Reading the interface between an antibody and ribosomal protein uL14c

A lysine on a helix of large ribosomal subunit protein uL14c meets four residues of an antibody's light chain at once. Elsewhere in the site, an asparagine-rich loop and two glutamates face the heavy chain. Every structure here is predicted, and every binding outcome is inferred from those models rather than measured.

Target sequence: MIQPQTHLNVADNSGARELMCIRIIGASNRRYANIGDIVVAVIKEAIPNNNMTLERSEVIRAVIVRTRKELKRDNGMIIQYDDNAAVIIDQKRNPIGTRIFGAIAEELRDLNFTKIVSLAPDVL

Starting antibody Fv: VH: QVQLVQSGAEVKKPGASVKVSCKAFGYTSTRQNTHWVRQAPGQGLEWVGWINPKNGKTNYAQKFQGRVTMTRDTSISTAYMELSRLRSDDTAVYYCARIGNLNFGLTIWGQGTMVTVSS VL: DIQMTQSPSSVSASVGDRVTIACRASESIKISLNWYQQRPGKAPQLLIYAADTLQSGVPSRFSGSGSGTDFTLTINSLQPEDFATYYCQQYFSSSWTFGGGTKLEIK

Predicted complex (target, then binder):
Amino acid sequence: MIQPQTHLNVADNSGARELMCIRIIGASNRRYANIGDIVVAVIKEAIPNNNMTLERSEVIRAVIVRTRKELKRDNGMIIQYDDNAAVIIDQKRNPIGTRIFGAIAEELRDLNFTKIVSLAPDVL
Amino acid sequence: QVQLVQSGAEVKKPGASVKVSCKAFGYTSTRQNTHWVRQAPGQGLEWVGWINPKNGKTNYAQKFQGRVTMTRDTSISTAYMELSRLRSDDTAVYYCARIGNLNFGLTIWGQGTMVTVSS
Amino acid sequence: DIQMTQSPSSVSASVGDRVTIACRASESIKISLNWYQQRPGKAPQLLIYAADTLQSGVPSRFSGSGSGTDFTLTINSLQPEDFATYYCQQYFSSSWTFGGGTKLEIK
């Protein structure tokens, strides 16, 4: 379950490696974030990035692209990922990296994250 | 509110070197790579490379490998581009520029430095 | 390096016209494309990033589209201030490249 204080892997090449969720953006202030939800997070771990400089303690926005929580689809499929992962975005929902690592949920396409989907190697 | 201010125009002879400075004012002086882009008179834009202001890492376009050196002085928020073994086709306006905080668009540009190489 | 080819190299148009400028990459750059406007004697200004997102302060008559190798900048209802040179630029690879430019002239 993704909630405030949950740690998230970063699934892009932004230079951030690990985030901690601070809050979930939404009208209801829901307790848990799901695929396609946007969170406000703090960078807990970063490496030097040749293209963009992000730093520990910086507060950013990110979209959830993988979750360990089971995802039930209308066709009866159940999808479960090995980690909780997010992609860092700007305020216009554009990815700030140029590449996405690992698989991401297909539901992101229907949620209007088509640019993120286009950067992913696998969409499951 | 970030501004990039470059050093003044230079006239050089073939075979010499030129060092152009780019001083940053405002928050991004320590966070974003400083890019260098040149434009020969009447010609298009050409990316030269970048330098990271924090760690001094560089990345140069292949055309300039071996002739360009980028450095920085963090104490005065200044990046430098030095181009050696100048030839007449290095005559151009040299811009420094920086990306925005969360995108790869060059949103902040210096005023440009004209470098003229003539015998 | 990824080569960026712009067409046409120049275009003449009138105020109020619709103009389309093409940019083609030598290999897929997915969505990692910027468009710049440069007025004579001025530094370039970012118009569009991530293929289709308008930079803050850019009029809505500008739009971008495309992905992969083929990209388009469209200017609807040209204004006098739009007569300039336009450049595409890829940031997909670590070695950035610009297109050759498209000069937009008043007819």

Numbering runs sequentially along each chain and follows no antibody scheme. The lysine is target Lys115, contacted by light-chain Ile31, Ala50, Asp52 and Thr53. Each mutant is built on and compared with the current lead, initially the starting design.

The first mutant combines heavy-chain Trp50→Tyr/Leu102→Lys with light-chain Asp52→Tyr, and predicted binding is far weaker. In the current lead, Trp50 rests against target Asn50, Leu102 against target Ile96, and Asp52 forms a salt bridge with target Lys115. The mutant cannot be placed reliably. Removing a charge pair and putting lysine beside a hydrophobic residue are both plausible costs.

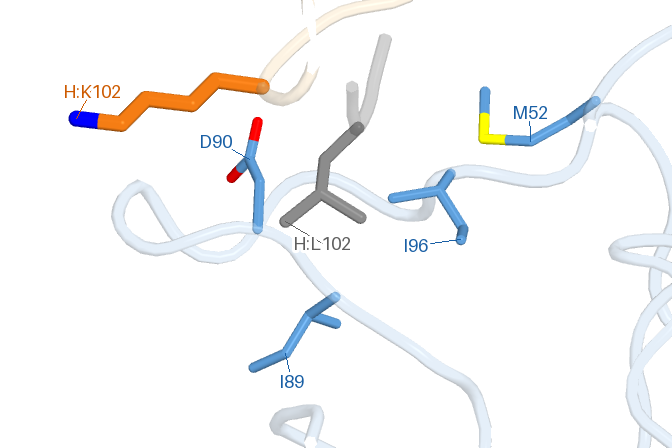
Heavy-chain Leu102→Lys is laid onto the earlier pose near target Met52, Asp90 and Ile96, with the old side chain gray, the new one orange and target residues blue. Throughout, dashed lines are the polar contacts of just the one model drawn; the text follows the consensus of the predictions, so the two can differ.

With heavy-chain Arg31→Leu/Gly100→Leu, predicted affinity falls sharply. Arg31, in CDR-H1, pairs with target Glu58, which uncharged leucine cannot do. Gly100 has no steady target contact, though a side chain there might crowd CDR-H3. No dependable pose emerges to test either idea.

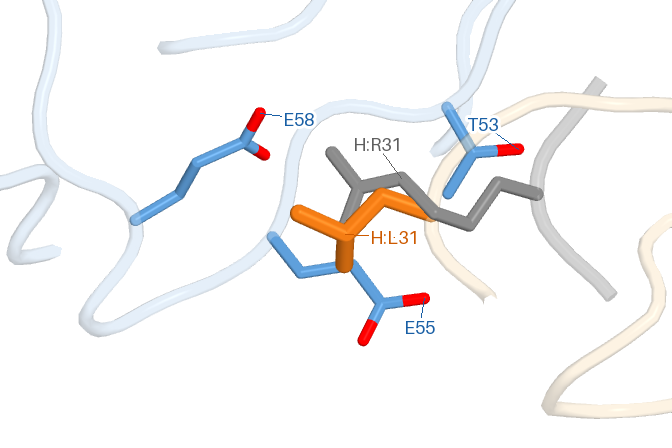
Heavy-chain Arg31→Leu is shown with target Thr53, Glu55 and Glu58.

Heavy-chain Ile99→Thr with light-chain Tyr91→Gln gives much lower predicted affinity. Ile99 only grazes target Asn51 and Met52, while Tyr91 in CDR-L3 lies against target Thr98. Both replacements are smaller and more polar, so packing may suffer, but the mutant's position on the target is uncertain.

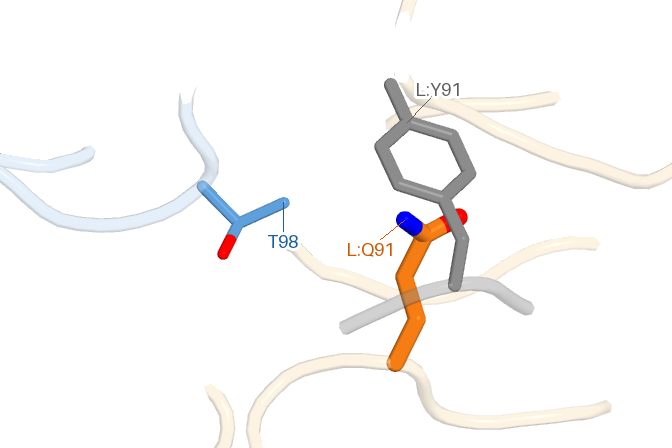
Light-chain Tyr91→Gln appears beside target Thr98.

Next comes heavy-chain Arg31→Lys with light-chain Ser94→Asp, and predicted affinity rises. Lysine keeps the backbone hydrogen bond to target Thr53 and the salt bridge to Glu58, adding packing against Thr53 and Glu55. Asp94 just reaches target Asn50, where serine had no steady contact. Either substitution could be responsible, and both are carried forward.

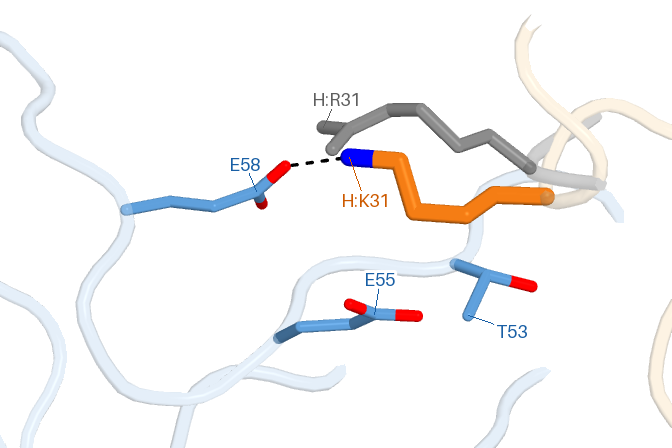
Heavy-chain Arg31→Lys is drawn among target Thr53, Glu55 and Glu58.

Heavy-chain Asn103→Lys/Phe104→Thr, in CDR-H3, makes predicted binding stronger. Position 103 only brushes target Met52 before and after. Phe104 lay against target Asn51 and Met52, whereas Thr104 settles on target Ile96, which heavy-chain Leu102 now leaves. The smaller side chain may let the loop sit more comfortably, although its effect is not isolated. This mutant becomes the current lead.

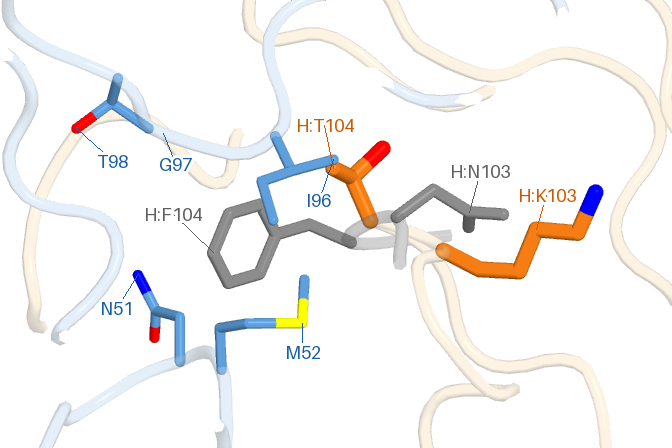
Heavy-chain Asn103→Lys/Phe104→Thr is shown with target Asn51, Met52, Ile96 and Thr98.

For heavy-chain Lys31→Arg/Thr104→Phe, predicted affinity is lower. In the current lead Lys31 contacts only target Thr53; arginine adds a hydrogen bond there, packing against Glu55 and a salt bridge to Glu58. Phe104 trades target Ile96 for Asn51, Met52 and Thr98, and heavy-chain Leu102 returns to Ile96. These added contacts do not explain the decline, and the mutant is set aside.

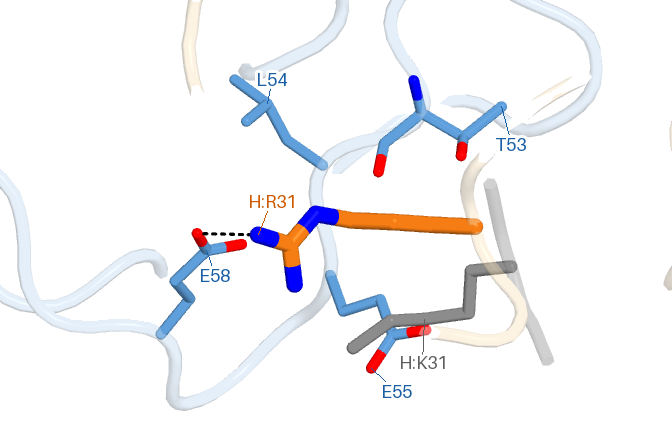
Heavy-chain Lys31→Arg appears with target Thr53, Leu54, Glu55 and Glu58.

Light-chain Tyr91→Leu/Asp94→His leaves predicted binding far weaker. Tyr91 leans on target Thr98, and Asp94 by now hydrogen-bonds to target Asn50. Losing the aromatic ring or the carboxylate could loosen CDR-L3, but the model offers no trustworthy new contacts.

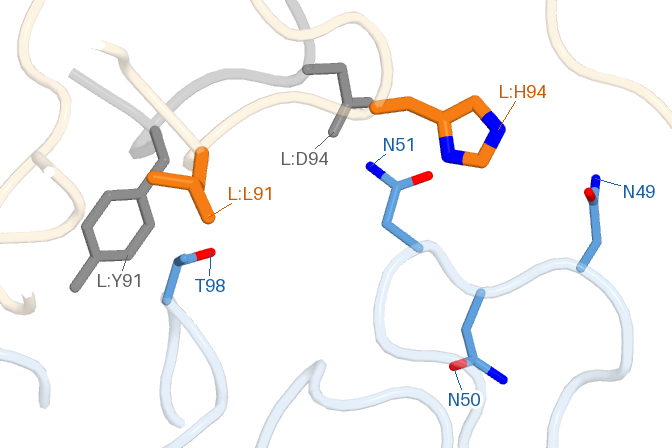
Light-chain Tyr91→Leu/Asp94→His is drawn near target Asn49, Asn50, Asn51 and Thr98.

When heavy-chain Lys31→Arg/Lys57→Gly joins light-chain Ala51→Leu, predicted affinity is higher. Arg31 exchanges lysine's contacts with target Thr53 for salt bridges to both Glu55 and Glu58, a role suited to its broad guanidinium group. Gly57 gives up a hydrogen bond to target Asn50 and skims Asn49. Heavy-chain Trp50 shifts from target Asn50 to Asn49 and bonds to Asn51, while heavy-chain Asn33 gains a backbone hydrogen bond to target Thr53. Position 51 of the light chain has no steady contact in either form. The gain may reflect this wider rearrangement, and all three substitutions enter the current lead.

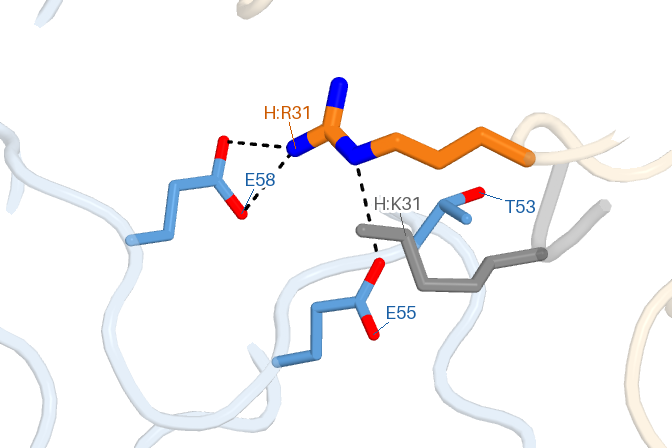
Heavy-chain Lys31→Arg is shown beside target Thr53, Glu55 and Glu58.

Light-chain Tyr91→Gly/Phe92→Leu brings a steep fall in predicted affinity. Glycine scarcely reaches target Thr98, where tyrosine packed. Leu92 still touches Thr98 but loses the backbone hydrogen bond to it and the packing against Arg99. Heavy-chain contacts shift too, with Arg31 releasing target Glu55. The two rings probably provide a surface that smaller residues cannot match.

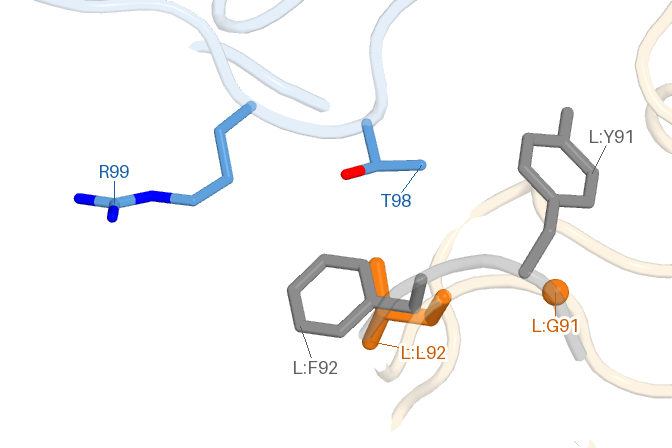
Light-chain Tyr91→Gly/Phe92→Leu appears with target Thr98 and Arg99.

With light-chain Ile31→Phe/Ala50→Leu, predicted binding is much weaker. Position 31 still meets target Lys115 and Leu119, and position 50 still meets target Asn94. However, Lys115 loses its hydrogen bonds to the backbone at position 50 and to light-chain Thr53, and light-chain Phe92 loses its bond to target Thr98. Extra bulk may hold these polar partners apart.

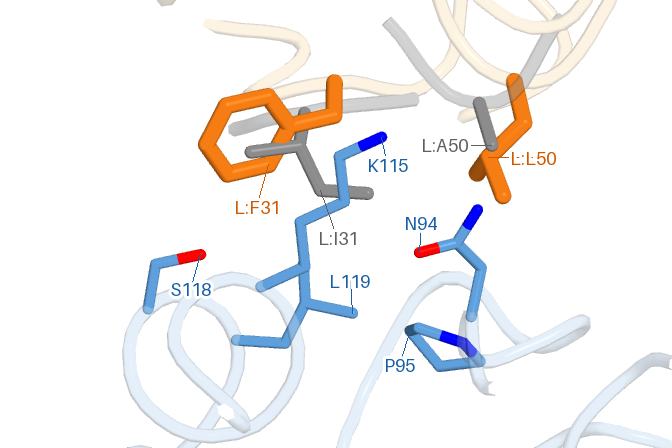
Light-chain Ile31→Phe/Ala50→Leu is drawn with target Asn94, Pro95, Lys115 and Leu119.

Pairing heavy-chain Asn33→Gln with light-chain Thr53→Asp lowers predicted affinity greatly. Asn33 hydrogen-bonds to target Asn50 and Thr53. The longer glutamine instead bonds to the backbone of target Asn51 and rests against Asn51 and Thr53, while heavy-chain Trp50 loses its bond to Asn51. Light-chain Asp53 keeps contact with target Lys92 and Asn94 and turns the hydrogen bond with Lys115 into a salt bridge. A new charge pair thus does not guarantee a better mutant.

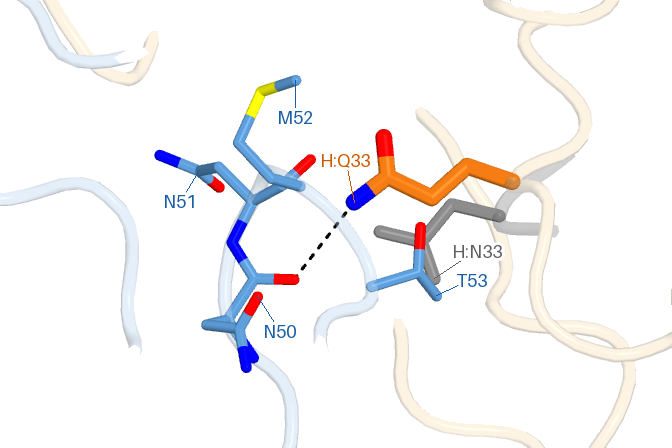
Heavy-chain Asn33→Gln is shown along target Asn50, Asn51, Met52 and Thr53.

Light-chain Asp52→Arg/Thr53→Ser, in CDR-L2, yields far weaker predicted binding. Arginine replaces the salt bridge to target Lys115 with a nearby positive charge. Serine preserves the hydrogen bonds to target Asn94 and Lys115 but loses threonine's packing against Lys92. Repulsion is a likely cause, though the substitutions are not tested separately.

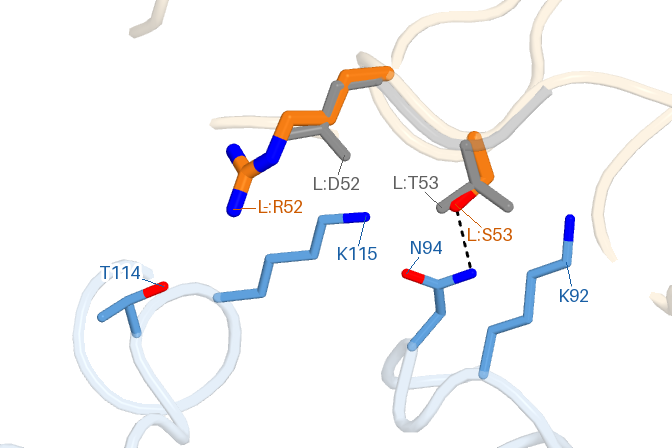
Light-chain Asp52→Arg/Thr53→Ser appears near target Lys92, Asn94 and Lys115.

For heavy-chain Arg31→Lys with light-chain Ser32→Met/Tyr91→Met, predicted affinity falls a long way. Lys31 regains target Thr53 but keeps only the Glu58 salt bridge, and heavy-chain Trp50 and Asn55 lose their contacts with target Asn49. Met32 presses against target Thr98 and Leu119, which serine only grazed, while Met91 hardly meets Thr98. Since Lys31 was tolerated earlier, suspicion falls more on the light-chain substitutions.

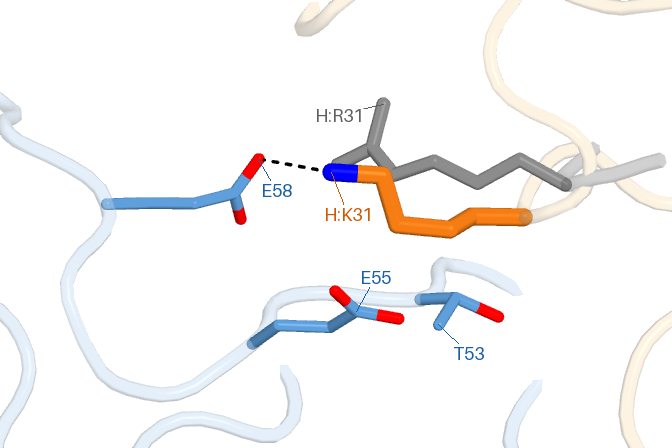
Heavy-chain Arg31→Lys is shown with target Thr53, Glu55 and Glu58, with the old binder laid onto the new pose.

Heavy-chain Asn101→Lys with light-chain Ser32→Tyr/Ser95→Gln makes predicted binding much weaker. Neither Asn101 nor Ser95 has a steady target contact, and Ser32 lightly touches target Thr98 and Leu119. Tyrosine may be too large there, but without a reliable pose the cause stays open.

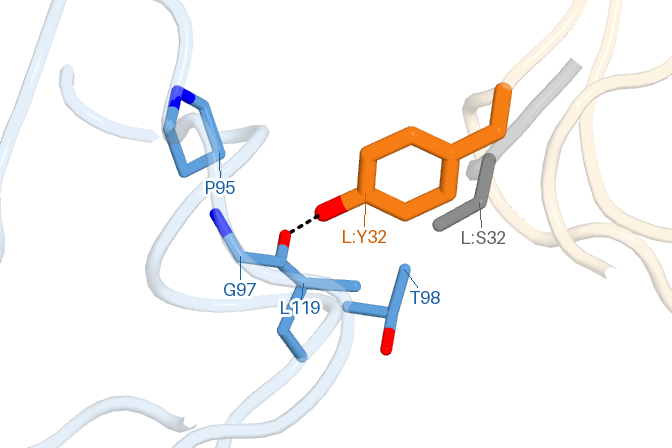
Light-chain Ser32→Tyr is drawn among target Pro95, Gly97, Thr98 and Leu119.

The best design overall carries heavy-chain Lys57→Gly/Asn103→Lys/Phe104→Thr and light-chain Ala51→Leu/Ser94→Asp, with heavy-chain position 31 back at arginine. Its predicted affinity is far higher than the starting design's, and its interface is modelled with confidence.

Final antibody Fv: VH: QVQLVQSGAEVKKPGASVKVSCKAFGYTSTRQNTHWVRQAPGQGLEWVGWINPKNGGTNYAQKFQGRVTMTRDTSISTAYMELSRLRSDDTAVYYCARIGNLKTGLTIWGQGTMVTVSS VL: DIQMTQSPSSVSASVGDRVTIACRASESIKISLNWYQQRPGKAPQLLIYALDTLQSGVPSRFSGSGSGTDFTLTINSLQPEDFATYYCQQYFSDSWTFGGGTKLEIK

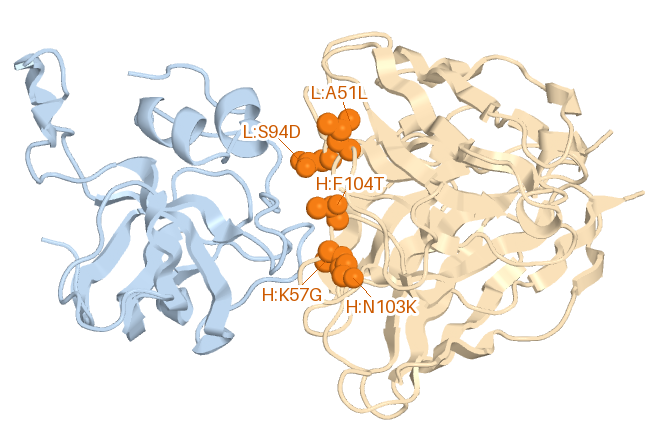
The whole final complex shows the target in pale blue and the antibody in pale orange, with side chains that differ from the start as orange spheres.

On the light chain, the predictions favor surrounding target Lys115 with acidic Asp52, hydrogen-bonding Thr53, small Ala50 and aliphatic Ile31. They also favor aromatic Tyr91 and Phe92 against target Thr98 and Arg99, and Asp94 at the asparagine-rich loop. On the heavy chain, they favor a positive residue at position 31 facing target Glu55 and Glu58, Asn33 and Trp50 along that same loop, and compact Thr104 against target Ile96. They disfavor positive charge or added bulk beside Lys115, and every mutant that replaces light-chain Tyr91 has far lower predicted affinity. Because the substitutions come in groups, each single-position preference remains an inference.